# Tuning an antibody against a bacterial toxin, swap by swap

Our target is the toxin component of a toxin-antitoxin system from Actinomycetes, possibly a single domain of it.

The target's sequence: MWHNNRVEVFESALKHGIDPEDSLYVVQHSLRSFLMREDPRKVLYLGFSSSGQALEVVTAETELFGEALIHSMPMRKRYQKLMEGGRNE

The starting antibody Fv, with heavy chain (HC) and light chain (LC) each numbered sequentially: VH: QVQLVQSGAEVKKPGASVKVSCKASGYTFTFAYINWVRQAPGQGLEWMGWILPSDGRTNYAQKVQGRVTMTADTSTSTAYMDLRSLRSDDTAVYYCARTDLYYDEDSGLKMDVWGQGTTVTVSS VL: DIVMTQTPLSLSVTPGQPASISCKSSQSLLDSEGDNDLYWYLQKPGQPPQLLIYEGSNRFSGVPDRFSGSGSGTDFTLKISRVEAEDVGIYYCMQDHTTPYTFGQGTKVEIK

Structure prediction before any mutation:
């Protein structure tokens, strides 16, 4: 089990080979974030790691561990479309 | 259960405006976007645009650009489509449809849930 | 704009017989991840459209296995292995590869 000060890192967040520090960077500096659900609270973060890799990262608020990284992988095309919309008039 | 419920039928004169509402329930409103699709009598489906309720970002079809404004109220989980300068060829059934942002490694984006439709009639 | 062309525009089918609908796009719908940005909808009389197939070949939840989608790139097919009375309506293909999202003209399926 790997820990950063305030965030637990689950094995599921490691399975695509993304360094937990890169995942945490995106959580802290995301371009976009989305509340996915409550109970448990899950948030999707879209952004770039400090090295410029586009990532999609999911956190969950857990009873036992507080906030945890539960998923991280290279950003898929499906979410890249969300970075393009126009402004609301 | 995921549901989109739209406002009732409207009759308008050319040059007026119409605002159709789409109330969402049963899912996280901010973790999806809402498409608006219309269907003129006896015709096929025409996509008008989408709104992302989390921050109000929109993408409009060029045919309605400049005449349409799509908005969302996250406190009431309601999306709105406002169409201005109405013409008789805007007579149609207007649908809202959700594209869920499912977080699943294998799922694709899709318009999976549709509202019941709102008939807008534009006549002089 | 990507033009979506369906054939036939109308189809009359004996109950229990197969039906096949073609959809052709004016440009490839294959994305950089190898997925086809192609969808099939059924609009039953008096109802909003309902999703049948997403990304070319994936059945949406609750859709009977008599519906299948195939094809890639620009050429797609929806097949109904045995048409039932509840399958009556207008079938649309749709692309979300580029905006504006566009639909085919529709194929009306009737029971004869």
């Amino acid at each position: 089990m790997w820990h950063n000060n305030r965030v637990e890192v689950f094995e599921s967040a490691l399975k695509h080979g993304i360094d937990p520090e890169d995942s945490l960077y995106v959580v802290q500096h995301s371009l976009r974030s989305f509340l996915m659900r409550e109970d448990p609270r899950k948030v999707l973060y879209l952004g770039f790691s400090s090295s410029g890799q586009a990532l999609e990262v999911v956190t969950a608020e857990t009873e036992l561990f507080g906030e945890a990284l539960i998923h991280s992988m290279p950003m898929r095309k499906r979410y890249q479309k969300l970075m393009e919309g126009g402004r609301n008039e | 259960q995921v549901q989109l419920v739209q406002s009732g039928a409207e009759v308008k004169k050319p040059g007026a405006s119409v605002k159709v509402s789409c109330k969402a329930s049963g899912y996280t409103f901010t973790f999806a976007y809402i498409n608006w699709v219309r269907q003129a009598p006896g015709q096929g489906l025409e996509w008008m645009g989408w709104i992302l309720p989390s921050d109000g970002r929109t993408n409009y079809a060029q045919k309605v650009q400049g005449r349409v404004t799509m908005t969302a109220d996250t406190s009431t989980s309601t999306a709105y489509m406002d169409l201005r300068s109405l013409r008789s060829d805007d007579t149609a059934v207007y649908y809202c449809a959700r594209t869920d942002l499912y977080y699943d490694e294998d799922s694709g984006l899709k318009m999976d849930v549709w509202g019941q439709g709102t008939t807008v009639t534009v006549s002089s | 704009d990507i033009v979506m062309t369906q054939t036939p525009l109308s189809l009359s089918v004996t109950p229990g017989q197969p039906a096949s609908i073609s959809c052709k796009s004016s440009q490839s719908l294959l994305d950089s991840e190898g997925d086809n940005d192609l969808y099939w909808y059924l609009q039953k009389p008096g109802q909003p459209p309902q999703l049948l197939i997403y990304e070319g070949s994936n059945r949406f939840s609750g859709v009977p296995d008599r519906f299948s989608g195939s094809g890639s790139g620009t050429d797609f097919t929806l097949k109904i292995s045995r048409v039932e009375a509840e399958d009556v309506g207008i079938y649309y293909c749709m692309q979300d590869h580029t905006t504006p999202y566009t639909f085919g003209q529709g194929t009306k399926v009737e029971i004869k």

Every structure and outcome here is a model's prediction, and none comes from an experiment.

## Trial 1: HC p.Ser54Asn

We begin in CDR-H2, where HC Ser54 rests against the target's Phe34. The swap trades its hydroxyl for a longer amide.

Predicted binding strength for the variant seems about level with the starting design. Asparagine leans on the same ring and finds no new partner, which may be why so little changes. The starting sequence remains the working design.

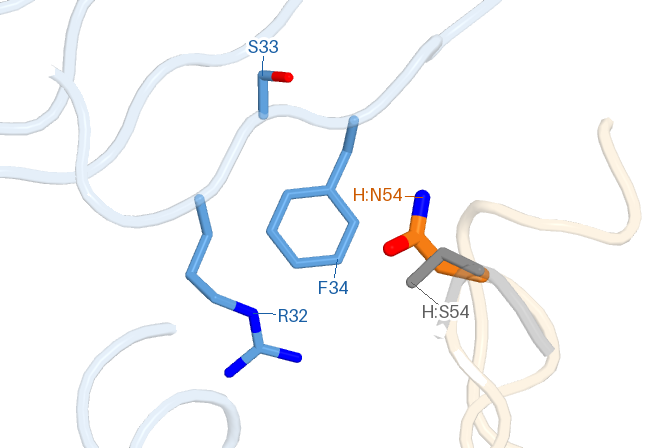
HC p.Ser54Asn beside target Arg32, Ser33 and Phe34, with the old side chain in gray, the new one in orange and target residues in blue. The close-ups each come from a single predicted structure, whose polar contacts are dashed; only those that persist from model to model count as bonds in the text.

## Trial 2: HC p.Ser107Val

Now look at CDR-H3. HC Ser107 hydrogen-bonds to the target's Arg78 through its backbone, and we give it a branched, nonpolar side chain.

Against the target, this variant is modelled as essentially no change from the working design. Valine keeps the bond, as you might expect when the main chain does the work. Elsewhere, the backbone of HC Asp55 bonds to target Arg87, while HC Trp50 leaves target Gly85. We keep serine.

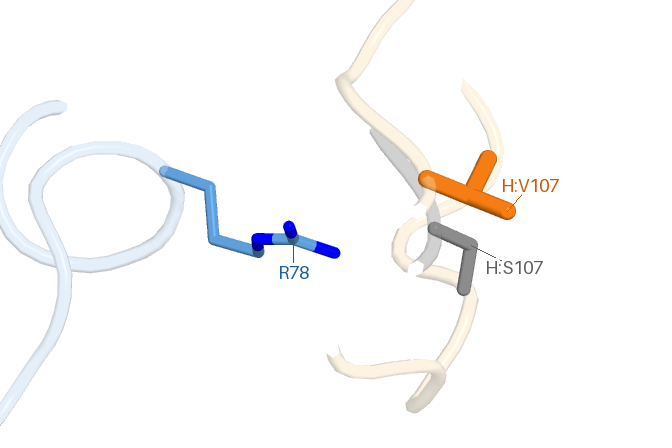
HC p.Ser107Val with target Arg78.

## Trial 3: HC p.Glu105Phe

In the same loop, HC Glu105 forms a salt bridge with the target's Lys15, lies against and hydrogen-bonds to His71, and bonds through its backbone to Arg76.

Predicted binding after this swap is, tentatively, reduced. The model cannot place the variant with confidence, so we have no new contacts to read. A bulky, uncharged ring probably suits these polar, basic surroundings poorly. Glutamate stays.

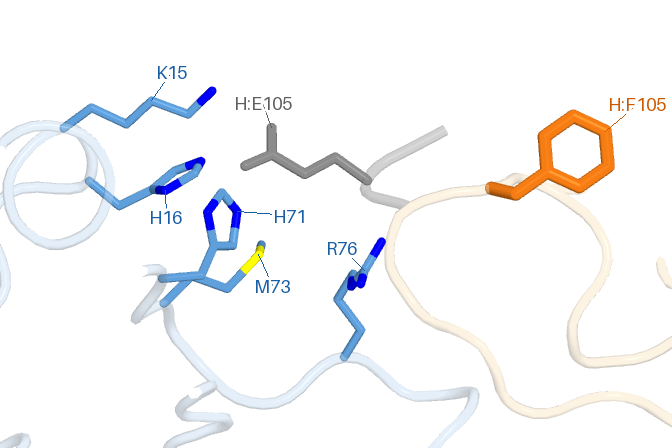
HC p.Glu105Phe, laid onto the earlier design's pose, with target Lys15, His16, His71, Met73 and Arg76.

## Trial 4: HC p.Phe31Tyr

Over in CDR-H1, HC Phe31 sits on the target's Phe34, Met36 and Leu44, a nonpolar patch on its strands. This swap adds just a hydroxyl to the ring.

The variant's computed binding strength seems lower than the working design's, and no reliable pose emerges. Burying a hydroxyl means stripping away its water, and this patch may offer neither the room nor a partner to repay that cost. We keep phenylalanine.

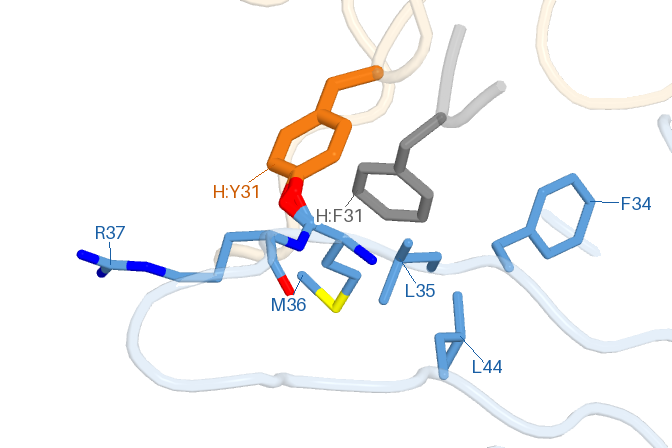
HC p.Phe31Tyr among target Phe34, Leu35, Met36, Arg37 and Leu44.

## Trial 5: HC p.Tyr103Asn

HC Tyr103, in CDR-H3, reaches widely across the target. It touches Met36, Leu44, Glu56, Val58, His71 and Tyr79, and hydrogen-bonds to Glu56.

With asparagine here, the prediction is a regression from the working design. The variant's position on the target is uncertain. An amide can still make hydrogen bonds, but it is likely too small and polar to replace a ring lying across so much nonpolar surface. Tyrosine remains.

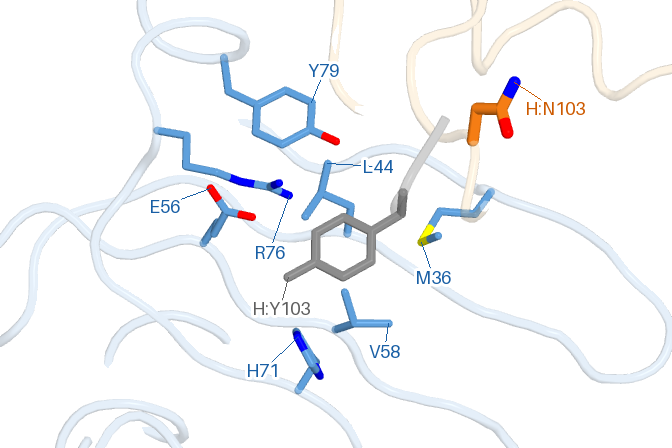
HC p.Tyr103Asn, laid onto the earlier design's pose, with target Met36, Leu44, Glu56, Val58, His71, Arg76 and Tyr79.

## Trial 6: HC p.Thr28Asp

Back in CDR-H1, HC Thr28 nestles against the target's Met36 and hydrogen-bonds to its backbone. Aspartate is similar in size but negatively charged.

Modelled binding after the swap appears weaker, and the complex has no dependable arrangement. One possible reason is that a carboxylate, which prefers water, sits uneasily against a nonpolar methionine. We stay with threonine.

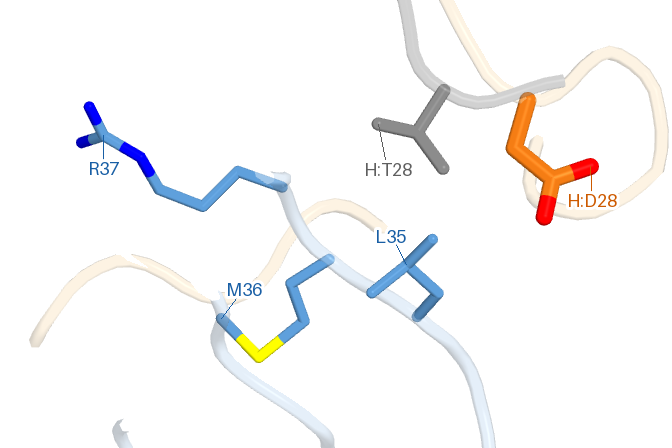
HC p.Thr28Asp near target Leu35, Met36 and Arg37.

## Trial 7: HC p.Leu52Phe

HC Leu52, in CDR-H2, lies against the target's Phe34. Here we exchange one nonpolar side chain for a larger, aromatic one.

Predicted binding strength for this variant seems higher than for the working design. The new ring keeps Phe34 and also reaches the target's Leu82, so it plausibly helps by spanning nonpolar surface from strand to helix.

Its neighbours adjust too. HC Phe31 picks up target Tyr79, and HC Arg57 bonds to the backbone of target Lys81 and Glu84. Meanwhile HC Trp50 and Arg57 leave target Gly85, and HC Thr58 loses its bond to target Gly86. Phe52 joins the working design.

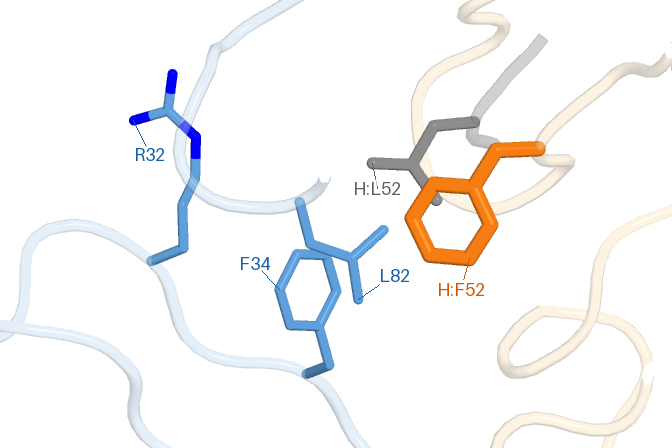
HC p.Leu52Phe with target Arg32, Phe34 and Leu82.

## Trial 8: HC p.Leu101His

HC Leu101, in CDR-H3, also touches the target's Leu82, and its backbone hydrogen-bonds to Tyr79. We try a polar ring in its place.

In the model, this is a large regression from the working design, with no trustworthy pose. The site probably needs leucine's nonpolar character and shape, and a flat imidazole supplies neither. Leucine stays.

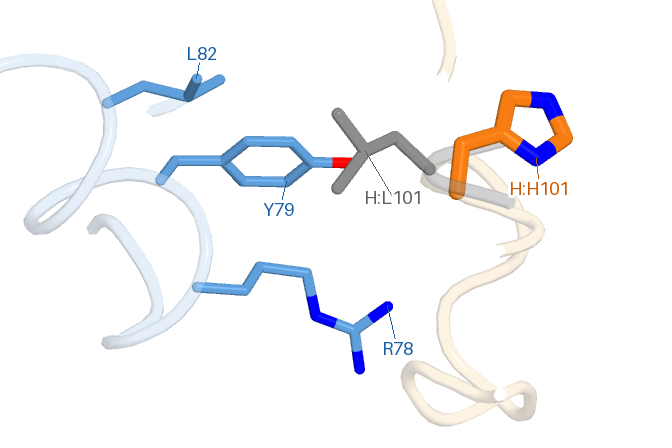
HC p.Leu101His beside target Arg78, Tyr79 and Leu82.

## Trial 9: HC p.Leu109Val

Further along that loop, HC Leu109 leans on the target's Arg78. Valine is a carbon shorter.

Computed binding after this swap looks about unchanged. Valine makes no lasting contact with the target, and HC Glu105 also loses its interactions with target Lys15 and His16. Since those losses cost so little, the contacts are probably peripheral. The working design keeps leucine.

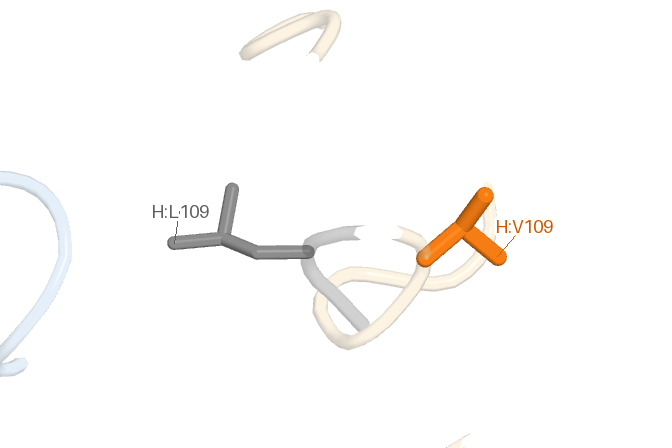
HC p.Leu109Val, with the old binder laid onto the new pose and no target residue close enough to be drawn.

## Trial 10: HC p.Leu101Tyr

We return to HC Leu101, with its side chain on the target's Leu82 and its backbone bonded to Tyr79. This time we offer tyrosine, which has more nonpolar surface than histidine.

The variant's predicted binding strength seems far below the working design's, and again the model cannot settle on a pose. Both replacements are rigid rings carrying polar atoms, so the shared result suggests a snug site that favors an aliphatic side chain. We retain leucine.

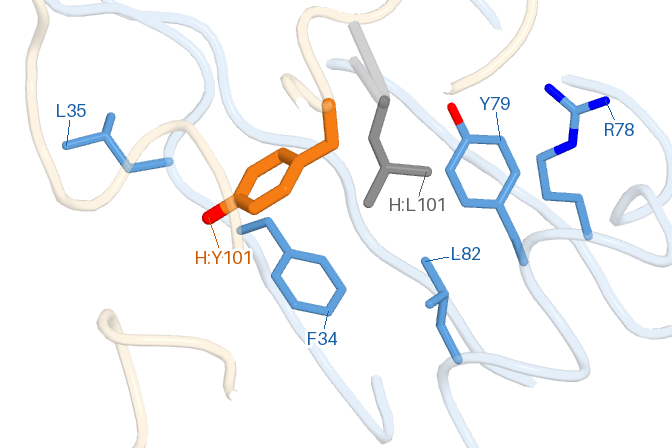
HC p.Leu101Tyr with target Phe34, Leu35, Arg78, Tyr79 and Leu82.

## Trial 11: HC p.Gly56Gln

HC Gly56, in CDR-H2, has no consistent contact with the target. The swap installs a long, polar side chain where there is none.

The modelled result is no real change from the working design. Glutamine only brushes the target's Arg87, which suggests that there is room here but little for it to grip. Glycine stays.

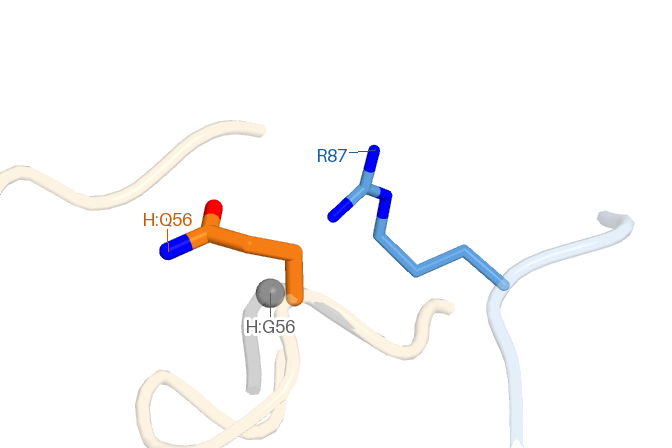
HC p.Gly56Gln near target Arg87.

## Trial 12: HC p.Tyr103His

In the current working design, HC Tyr103 lies against the target's Met36, Val58 and His71. Histidine keeps an aromatic ring, though a smaller and more polar one.

Binding after this swap is tentatively predicted to fall, and the pose is unresolved. Taken with the asparagine trial, this suggests that the site needs tyrosine's size and broad nonpolar face. We keep tyrosine.

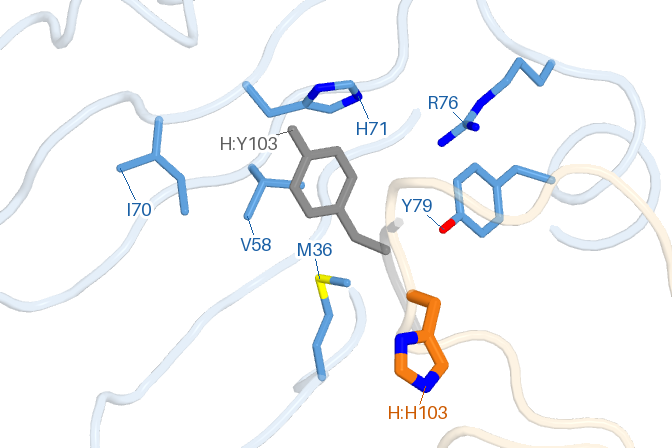
HC p.Tyr103His, laid onto the earlier design's pose, with target Met36, Val58, Ile70, His71, Arg76 and Tyr79.

## Trial 13: HC p.Asp55Lys

HC Asp55, in CDR-H2, now just grazes Gly86 and Arg87 in the target's tail. Lysine reverses its charge.

Expected binding strength for this variant seems lower than for the working design, and we get no convincing placement. The old contacts are too light to explain that, but charge acts over a distance. Lysine may be repelled by the target's Arg87, with HC Arg57 already adding positive charge nearby. Aspartate remains.

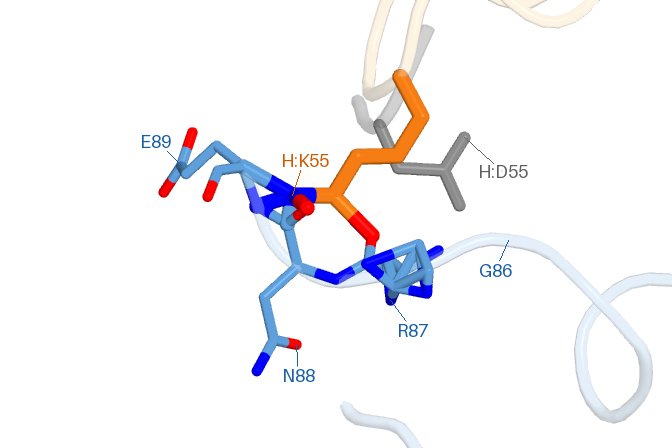
HC p.Asp55Lys beside target Gly86, Arg87, Asn88 and Glu89.

## Trial 14: HC p.Tyr33Leu

In CDR-H1, HC Tyr33 currently rests on the target's Lys81. The swap removes both its ring and its hydroxyl.

Against the target, the variant is predicted to improve on the working design. Leucine itself makes only glancing contact with target Leu82, so look at the neighbours. HC Trp50 now lies on Leu82, and HC Thr58 hydrogen-bonds to the backbone of target Gly86. In exchange, HC Thr28 lets go of target Met36, and HC Arg57 loses its bond to target Lys81.

The smaller side chain may leave room for CDR-H2 to settle against the target's helix and tail. We carry Leu33 forward alongside Phe52.

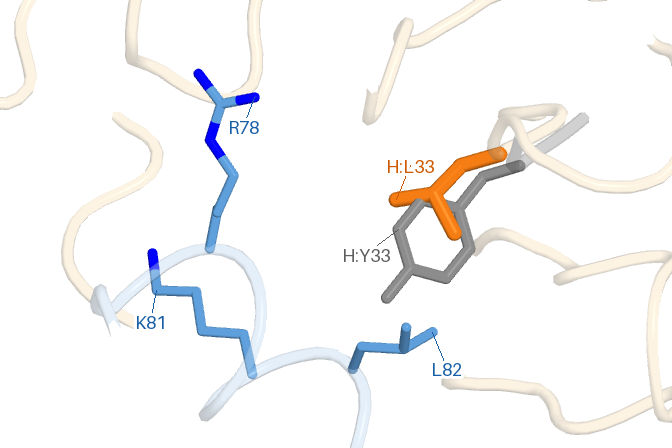
HC p.Tyr33Leu with target Arg78, Lys81 and Leu82.

## Trial 15: HC p.Ser54Asn

We meet the swap from trial 1 again, now with HC Leu33 and Phe52 in place. In this setting, HC Ser54 scarcely reaches the target's Phe34.

Predicted binding after the swap is, tentatively, improved. Asparagine lies against Phe34 and hydrogen-bonds to the backbone of target Leu35, although HC Tyr102 leaves target Arg37 and HC Glu105 loses its salt bridge with target Lys15.

Why the difference from trial 1? The intervening swaps may have positioned the loop so that the amide can reach the strand's backbone. Asn54 enters the working design.

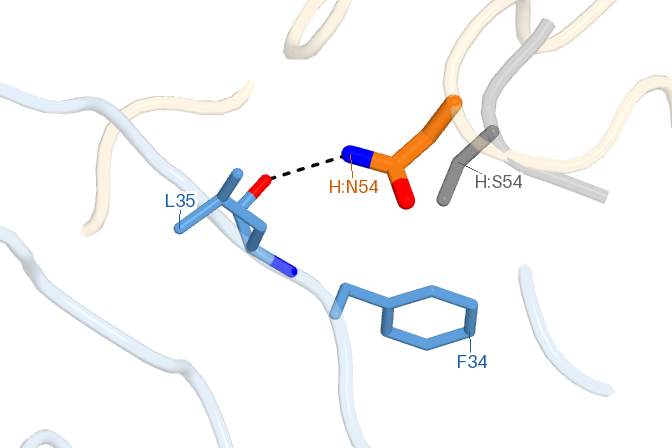
HC p.Ser54Asn with target Phe34 and Leu35.

## What this target wants from a binder

The best design overall carries HC p.Tyr33Leu + p.Leu52Phe + p.Ser54Asn. It is predicted to bind far better than the starting design, with moderate confidence in the modelled interface.

Its sequence: VH: QVQLVQSGAEVKKPGASVKVSCKASGYTFTFALINWVRQAPGQGLEWMGWIFPNDGRTNYAQKVQGRVTMTADTSTSTAYMDLRSLRSDDTAVYYCARTDLYYDEDSGLKMDVWGQGTTVTVSS VL: DIVMTQTPLSLSVTPGQPASISCKSSQSLLDSEGDNDLYWYLQKPGQPPQLLIYEGSNRFSGVPDRFSGSGSGTDFTLKISRVEAEDVGIYYCMQDHTTPYTFGQGTKVEIK

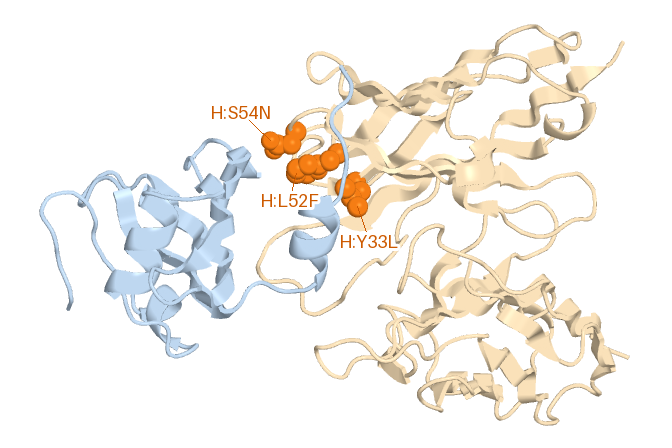
The whole final complex, with the target in pale blue, the binder in pale orange and the side chains that differ from the start as orange spheres.

Above all, the predictions favor well-fitted nonpolar side chains. HC Phe31 covers the target's Phe34, Met36 and Leu44, and HC Tyr103 covers its Met36, Val58 and His71. HC Phe52 spans target Phe34 and Leu82, while HC Trp50 and Leu101 also meet Leu82. Beside them, leucine is preferred to tyrosine at HC 33, and in that setting an amide at HC 54 can bond to the backbone of target Leu35.

Around this core, the predictions favor acidic residues near the target's basic ones. HC Asp55 pairs with target Arg87, and HC Glu105 bonds through its backbone to target Arg76 and Arg78. LC Asp31, Asp37 and Glu55 form salt bridges with target Lys77, and LC Asp96 with target Lys81, though no trial tests the light chain.

The models argue against polar rings at HC 101, smaller polar residues at HC 103, a hydroxyl on HC Phe31, aspartate at HC 28, lysine at HC 55 and phenylalanine at HC 105. The swaps tried at HC 56, 107 and 109 make little predicted difference. As HC 54 shows, though, a neutral swap can be worth revisiting once its neighbours change.